# Mutating a nanobody against a bacterial CdiA-CT RNase A domain

The starting design is a 121-residue nanobody that rests its CDR2 and CDR3 loops, with a little help from CDR1, on a CdiA-CT RNase A domain-containing protein from Gammaproteobacteria. Nothing was tested at the bench: all structures and effects on binding are computed predictions.

Target sequence: MRMRNKAAALAALLSATVLTAHAVEPCANLVTVQMSAIPEMNADSGGHLAAHVPGVRPPPGFSQYGRTLFWDAQAWREAFDRLSRQPNPLYCPEPAANGSEAARTLQWQYFARQCTAADGNGMCTAGHDIQVNAVQIVMRRINNRWVVYTAYPTPN

Starting design: QLQLVESGGGLVQAGGSMRLSCAASGTITDYPMGWHRQAPGKQRELVARIFRSLTVYDDSVKGRFTISRDNTKNTVYLQMNSLKVEDTAVYYCAARKRLGLSSSRTSKTYWGQGTQVTVSS

The two are predicted to dock like this:
């Protein structure tokens, strides 16, 4: 389900107060968060989501080796969509200093891949499945915009 | 190429029960299998998923619907109890195949043609 119509109406009401210290906007409604949630575009926004999504090259200095990866890119999409449907949304306030974070642990049951080998680009080449029951999602303010900084599935 | 064929849909009274079946043309043991539904004017939504021993349900059907599989028959089932008019939709079976870890496309979804479920008041 697309939330843009409701988000636009909510954003318009909050825009009337956007110059206050506590403008309240769900992170998932922000265009910069939505764009940075696309794994192939995340590193351009300053995140390292790709270190947890198979098939996407992580940014320099990151590797999928030793990390818990989503089962596939669609599993990440399902987890991100679940964030937008929470009855108590994760909020990304404005204004906020660069380096500010907002984070949520979501209950989310699936399998994930524990990466045990990676190639020279840091892309996982071997691993084993583990059962997971949660996903951690971290937003960070980078270059005056909220973005997905990282996310990963987790056991327990 | 995996093919999926749904069956078991039809007309049912509210409060009634119905069982959907999804026959696969090949082995489904290592595929995450799911049922999705699409009501008129709405986007297709996940109803239930089964992968190995893990089952997951949409909140709107939890406690009423049960997904199961028979790997020897390559078949997935959706038992639907306590049906409501809001459950009226086309129900689709899906199988998700993981293609690889280093590929830019990491999975592919195979869809059935769908089966209509209509719940009358």
């Amino acid at each position: 389900m697309r939330m843009r119509n409701k988000a636009a109406a909510l954003a318009a009401l909050l825009s009337a107060t956007v110059l206050t210290a506590h403008a309240v906007e769900p992170c998932a409604n922000l265009v910069t968060v939505q764009m940075s949630a696309i794994p192939e575009m995340n590193a351009d926004s300053g995140g390292h989501l790709a270190a947890h999504v198979p098939g996407v090259r992580p940014p320099p200095g990151f590797s999928q080796y030793g990390r818990t990866l989503f089962w596939d890119a669609q599993a990440w999409r399902e987890a991100f969509d679940r964030l937008s449907r929470q009855p108590n949304p994760l909020y990304c306030p404005e204004p906020a200093a660069n380096g500010s974070e907002a984070a949520r642990t979501l209950q989310w049951q699936y399998f994930a891949r524990q990466c045990t080998a990676a190639d020279g680009n840091g892309m996982c080449t071997a691993g084993h499945d583990i059962q997971v029951n949660a996903v951690q999602i971290v937003m960070r303010r980078i270059n005056n915009r909220w973005v997905v900084y990282t996310a990963y599935p987790t056991p327990n | 190429q995996l093919q999926l064929v749904e069956s078991g849909g039809g007309l049912v009274q509210a409060g009634g029960s119905m069982r959907l079946s999804c026959a696969a043309s090949g082995t489904i043991t290592d595929y995450p299998m799911g049922w999705h539904r699409q009501a008129p004017g709405k986007q297709r939504e996940l109803v239930a998923r089964i992968f190995r021993s893990l089952t997951v349900y949409d909140d709107s059907v939890k406690g009423r619907f049960t997904i199961s599989r028979d790997n020897t028959k390559n078949t997935v089932y959706l038992q639907m109890n306590s049906l409501k008019v809001e459950d009226t939709a086309v129900y689709y079976c899906a199988a998700r195949k993981r293609l690889g870890l280093s590929s830019s496309r990491t999975s592919k979804t195979y869809w059935g043609q769908g089966t209509q479920v209509t719940v009358s008041s």

Residues are numbered sequentially along each chain, without an antibody numbering scheme. The binder covers an aromatic patch formed by the target's Trp71, Tyr110 and Phe111, while its arginines pair with the target's acidic Asp72, Glu78 and Asp129. Each mutant is made from the best binder so far, called the template.

## Arginine 52 to histidine

Q: In CDR2, Arg52 lies against the target's Phe111 and forms a salt bridge with its Asp129. Is histidine here harmful or helpful?

A: Harmful, the prediction suggests. No reliable pose emerges, but a shorter, mostly neutral side chain probably cannot maintain the salt bridge.

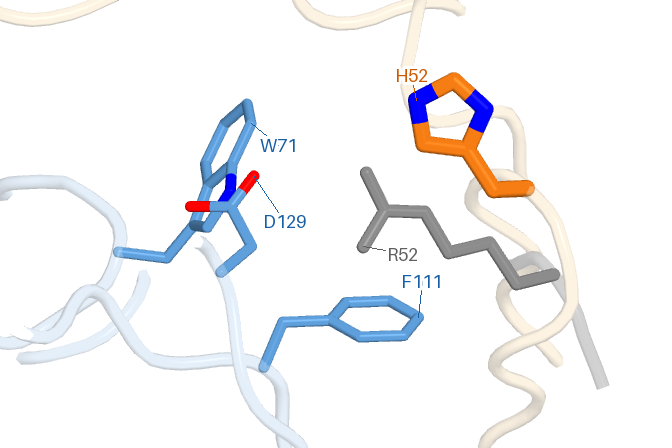
Arginine 52 (gray) to histidine (orange), with the target's Trp71, Phe111 and Asp129 in blue. Throughout, dashed lines are the polar contacts of just the one model drawn; the discussion ignores those that don't recur across predictions.

## Serine 104 to arginine

Q: In CDR3, Ser104 only grazes the target's Glu40 and Gly55. True or false: with arginine here, the binder no longer binds as well as the template.

A: False; it is predicted to bind better, and this mutant becomes the template. Arg104 merely brushes the target's Gly55, so the benefit may be indirect: the binder's Glu45 gains a salt bridge to target Arg85, and its Leu46 and Leu54 reach target Glu78 and Gln131, respectively.

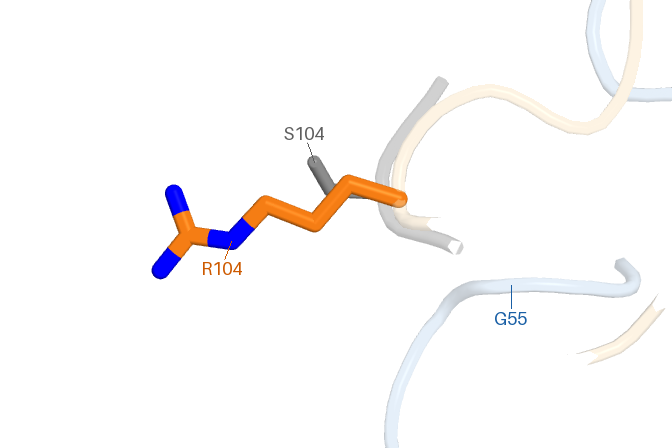
Serine 104 to arginine, with the target's Gly55.

## Arginine 96 to asparagine

Q: In CDR3, Arg96 pairs with the target's Asp72, touches its Gln74 and hydrogen-bonds to its Tyr110. Is it true that asparagine would leave binding unaffected?

A: Yes, predicted binding is essentially unaffected, and the template stays. Asn96 hydrogen-bonds to the target's Trp71 and Asp72, and the CDR3 backbone gains bonds to target Arg113. These may offset the lost contacts.

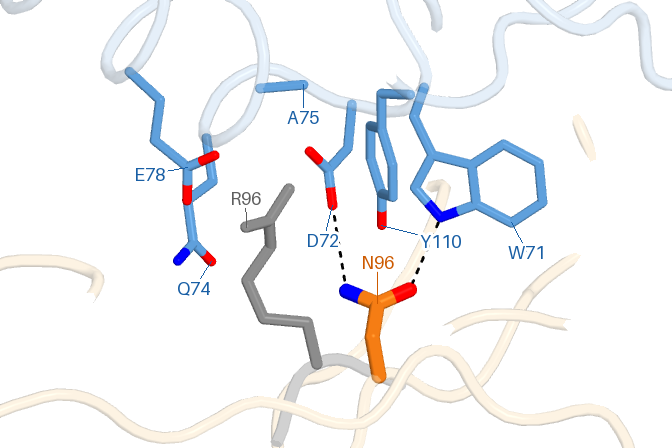
Arginine 96 to asparagine, with target residues including Trp71, Asp72, Gln74 and Tyr110.

## Serine 102 to asparagine

Q: CDR3's Ser102 skims the target's Met123 and Cys124. Does asparagine render the binder less effective?

A: No; it is modelled as about equally effective, and serine stays. Asn102 makes no lasting target contact, so little seems to depend on this side chain.

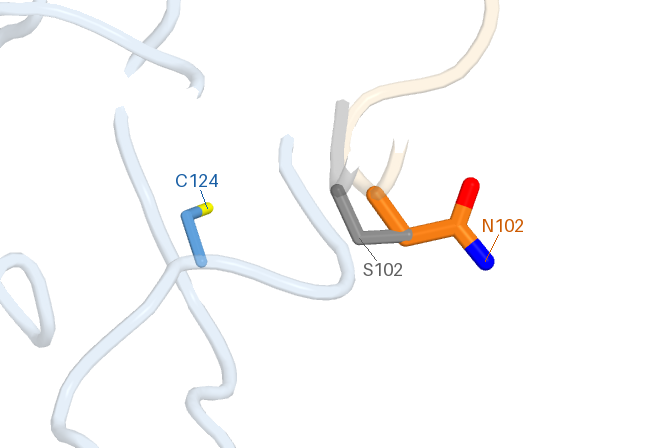
Serine 102 to asparagine, with the target's Cys124.

## Phenylalanine 51 to methionine

Q: CDR2's Phe51 nestles against the target's Trp71, Tyr110 and Phe111. Does methionine favour binding or disfavour it?

A: It strongly disfavours predicted binding. Met51 still reaches the target's Trp71 and Phe111 but loses its Tyr110. A flexible chain probably fits this aromatic patch less well than a flat, rigid ring.

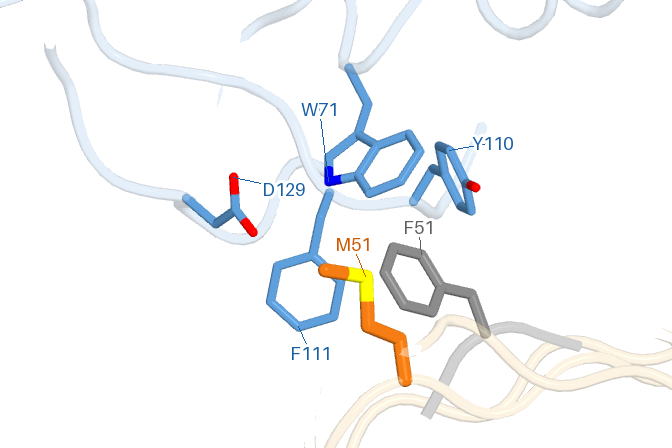
Phenylalanine 51 to methionine, with the target's Trp71, Tyr110, Phe111 and Asp129.

## Arginine 98 to glutamine

Q: CDR3's Arg98 forms a salt bridge with the target's Asp129 and lies against its Trp71 and like-charged Arg113. Is glutamine harmful or helpful?

A: Very harmful, according to the model. Gln98 keeps only the Trp71 contact. The salt bridge is apparently worth more than any relief from charge repulsion.

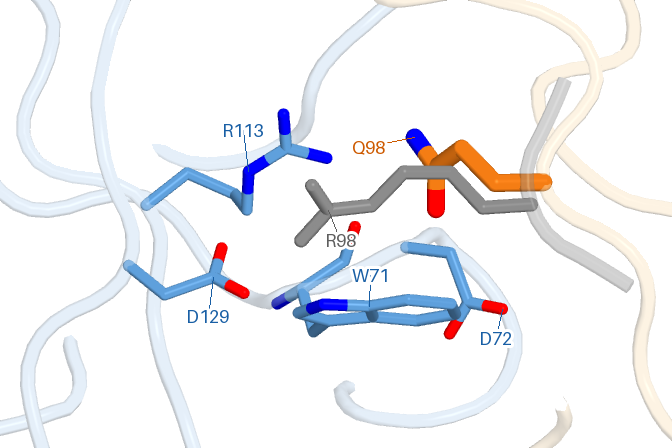
Arginine 98 to glutamine, with the target's Trp71, Asp72, Arg113 and Asp129.

## Serine 103 to tyrosine

Q: CDR3's Ser103 just reaches the target's Gly55. True or false: with tyrosine here, the binder falls short of the template.

A: True; it is predicted to bind far less well. Tyr103 only grazes the target's Gly55 and Cys124, while the binder's Leu101 loses target Ala126. The bulky ring may disturb the loop, though the contacts hardly explain so large a drop.

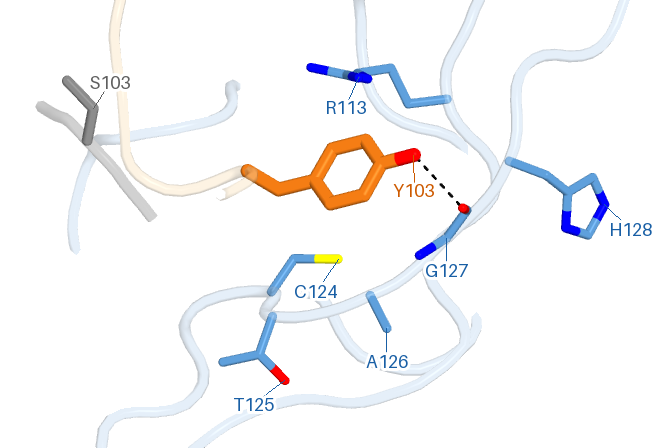
Serine 103 to tyrosine, with the old binder laid onto the new pose and target residues including Arg113, Cys124 and Ala126.

## Arginine 98 to glycine

Q: The template's Arg98 spans the target's Trp71, Arg113 and Asp129. Is it true that glycine would leave binding unaffected?

A: No, computed binding drops steeply. Gly98 scarcely meets the target's Trp71, the pose shifts, and the binder's Phe51 leaves target Tyr110. Removing the side chain likely costs an anchor and may also loosen CDR3.

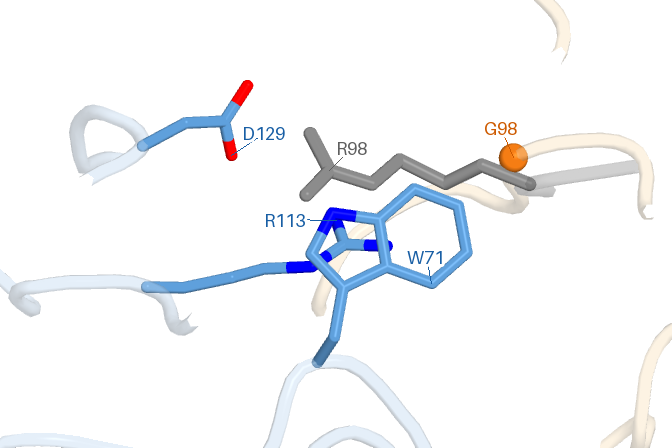
Arginine 98 to glycine, with the target's Trp71, Arg113 and Asp129.

## Serine 103 to glutamate

Q: The template's Ser103 has only a glancing contact with the target's Gly55. Does glutamate render the binder less effective?

A: Yes, less effective in the prediction. Glu103 makes the same faint contact, but the binder loses Glu45's salt bridge to target Arg85 and Arg49's hydrogen bond to the backbone of target Gln109. Together with the tyrosine result, this suggests that a small residue suits the loop here.

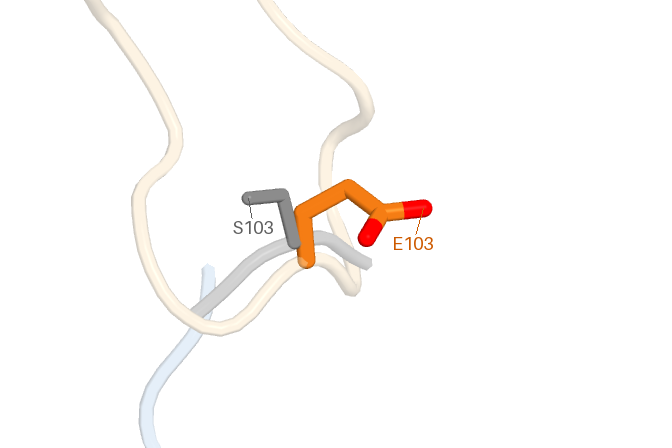
Serine 103 to glutamate, with no target residue near enough to draw.

## Phenylalanine 51 to leucine

Q: The binder's Phe51 ring meets the target's Trp71, Tyr110 and Phe111. Does leucine favour binding or disfavour it?

A: It heavily disfavours modelled binding. In a shifted pose, Leu51 touches the target's Trp71, Phe111 and Asp129 but misses its Tyr110. As with methionine, hydrophobicity alone seems a poor substitute for the ring.

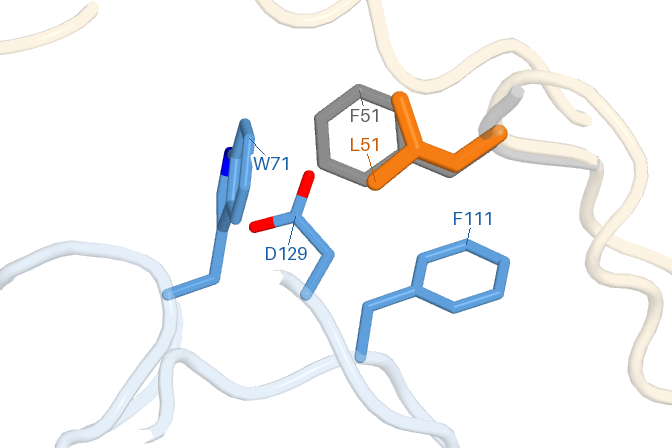
Phenylalanine 51 to leucine, with the old binder laid onto the new pose and the target's Trp71, Phe111 and Asp129.

## Serine 107 to tyrosine

Q: CDR3's Ser107 sits against the target's Asp72 and hydrogen-bonds to it. Is tyrosine harmful or helpful?

A: Severely harmful, by prediction. The model finds no dependable pose, so the new contacts are unknown. Tyrosine is plausibly too large to place its hydroxyl where serine's sits.

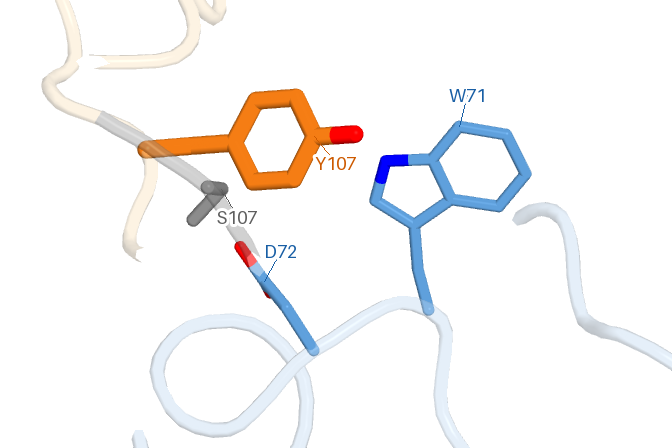
Serine 107 to tyrosine, with the target's Trp71 and Asp72.

## Threonine 106 to isoleucine

Q: CDR3's Thr106 leans on the target's Pro54. True or false: with isoleucine here, the binder no longer binds as well as the template.

A: False; it is expected to bind about as well, and threonine stays. Ile106 has no persistent target contact, which suggests that the touch on Pro54 contributes little.

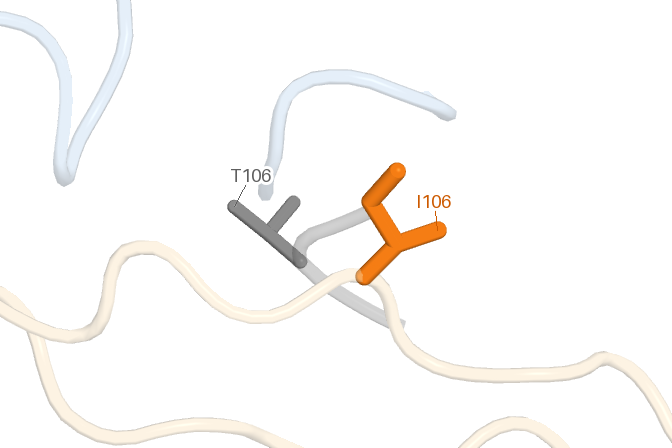
Threonine 106 to isoleucine, with the old binder laid onto the new pose and no target residue near enough to draw.

## Arginine 96 to lysine

Q: The template's Arg96 engages the target's Asp72, Gln74 and Tyr110. Is it true that lysine would leave binding unaffected?

A: No, predicted binding drops. Lys96 keeps the salt bridge to the target's Asp72, touches its Trp71 and hydrogen-bonds to its Gln74, but loses the bond to its Tyr110. Asparagine loses that bond too without a penalty, so the contacts leave the difference unexplained. Positive charge alone seems insufficient.

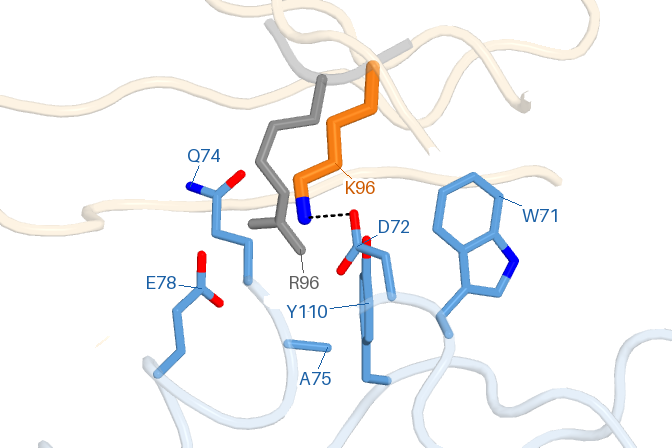
Arginine 96 to lysine, with target residues including Trp71, Asp72, Gln74 and Tyr110.

## Glycine 100 to proline

Q: CDR3's Gly100 makes no consistent contact with the target. Does proline render the binder less effective?

A: No, it is modelled as more effective, and Pro100 joins Arg104 in the template. Proline has no steady contact either, but the binder's Leu101 now meets target Pro54, its Thr106 backbone hydrogen-bonds to target Arg113, and its Thr109 bonds to target Gln74. Proline restricts the backbone and may hold CDR3 in a suitable shape.

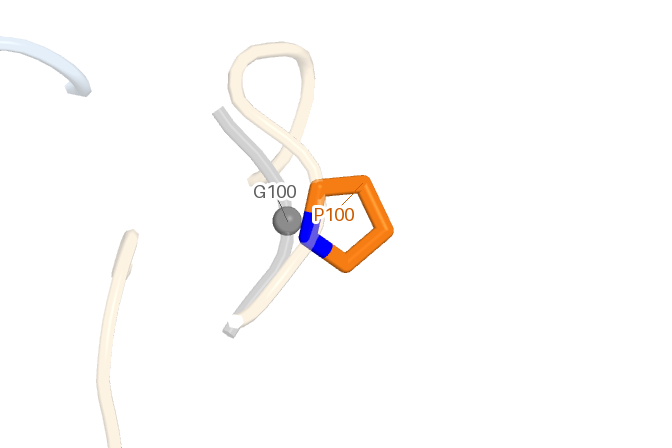
Glycine 100 to proline, with no target residue near enough to draw.

## Arginine 98 to aspartate

Q: In this template, Arg98 rests on the target's Trp71 and pairs with its Asp129, close to its Arg113. Does aspartate favour binding or disfavour it?

A: Disfavours it, the model suggests. Asp98 only brushes the target's Trp71, the salt bridge disappears and the pose moves. A negative charge might seem to suit target Arg113, but every replacement tried points to a need for arginine's reach and its pairing with Asp129.

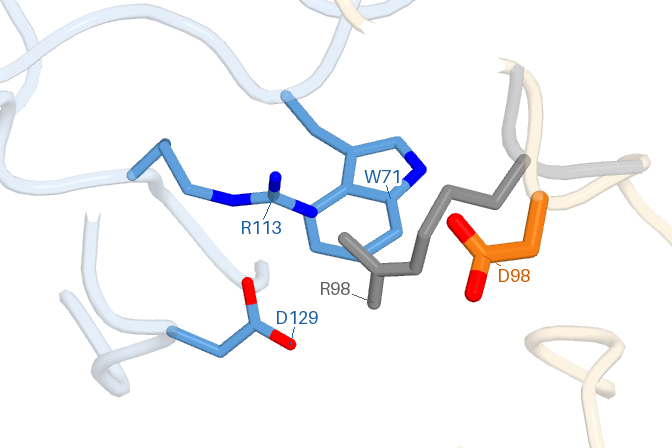
Arginine 98 to aspartate, with the target's Trp71, Arg113 and Asp129.

## Proline 32 to methionine

Q: CDR1's Pro32 touches the target's Trp71. Is methionine harmful or helpful?

A: Very helpful, by prediction, and Met32 enters the template. It contacts the target's Trp71, Tyr110 and Phe111. The pose shifts, bringing the binder's Arg49 onto target Phe111 and its Phe51 onto target Asp129, while its Arg52 gives up both partners. Fuller coverage of the aromatic patch by the longer side chain probably outweighs that loss.

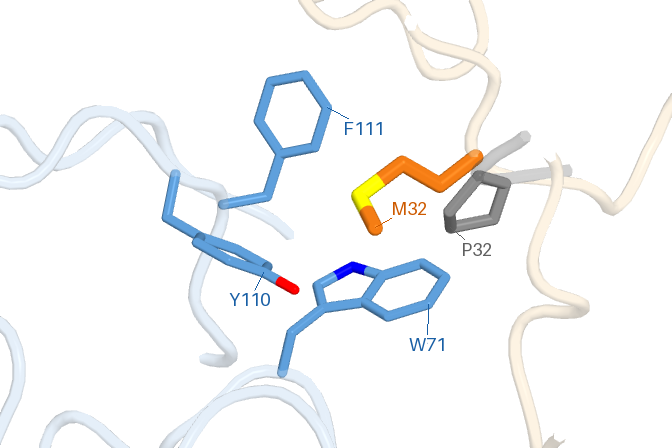
Proline 32 to methionine, with the target's Trp71, Tyr110 and Phe111.

## Leucine 101 to isoleucine

Q: CDR3's Leu101 lies among the target's Pro54, Arg113, Cys124 and Ala126, sharing a backbone hydrogen bond with its Gly55. True or false: with isoleucine here, the binder falls short of the template.

A: False; computed binding is about the same, and leucine stays. Ile101 keeps the packing and adds the target's Leu69 and Thr125, but loses the backbone bond. The changes may roughly cancel.

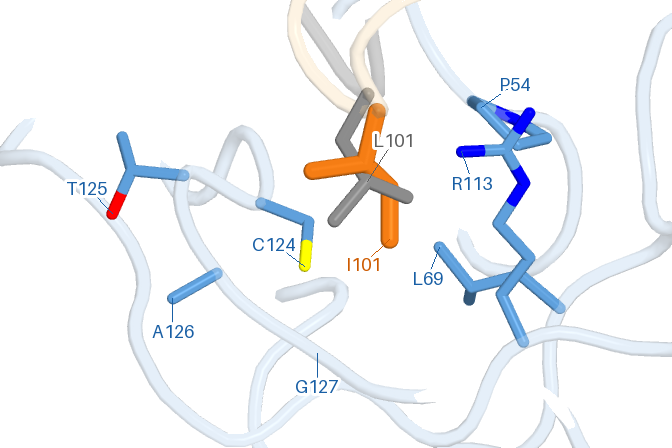
Leucine 101 to isoleucine, with target residues including Pro54, Leu69, Arg113, Cys124, Thr125 and Ala126.

## Serine 104 to arginine, glycine 100 to proline and proline 32 to methionine

The best design overall carries these three mutations. It is predicted to bind far better than the starting design, and its interface is modelled with confidence.

Final design: QLQLVESGGGLVQAGGSMRLSCAASGTITDYMMGWHRQAPGKQRELVARIFRSLTVYDDSVKGRFTISRDNTKNTVYLQMNSLKVEDTAVYYCAARKRLPLSSRRTSKTYWGQGTQVTVSS

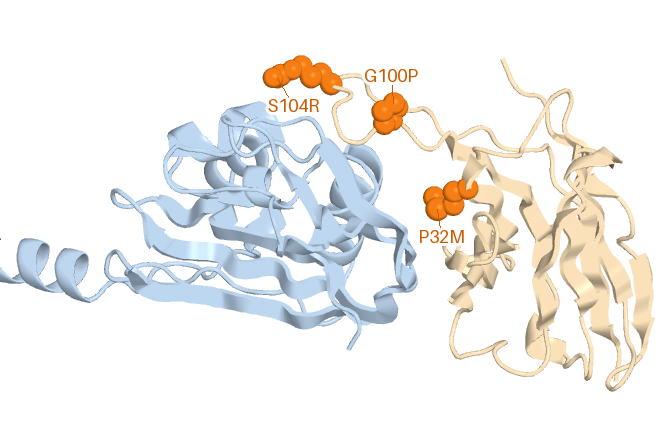
The final complex, with the target pale blue, the binder pale orange and the side chains that differ from the start as orange spheres.

## What this target wants from a binder

The predictions favour broad coverage of the target's Trp71, Tyr110 and Phe111, using an aromatic ring at binder position 51 and a long hydrophobic side chain, methionine, at 32.

Around that patch, they favour arginines facing the target's acids. The clearest case is the binder's Arg98 with target Asp129. Its Arg49, never mutated, pairs with target Glu78, and its Arg96 with target Asp72 and Glu78, although asparagine does about as well at 96. The binder's Arg52 is preferred to histidine in the starting design, but its salt bridge is absent from the final pose.

In CDR3, the predictions favour proline at 100 and arginine at 104, both perhaps acting indirectly, along with leucine or isoleucine at 101 and small serines at 103 and 107. Positions 102 and 106 tolerate the mutations tried.

They argue against replacing the ring at 51 with methionine or leucine, shortening and neutralising or reversing the charge at 98, and using lysine at 96, tyrosine or glutamate at 103, or tyrosine at 107.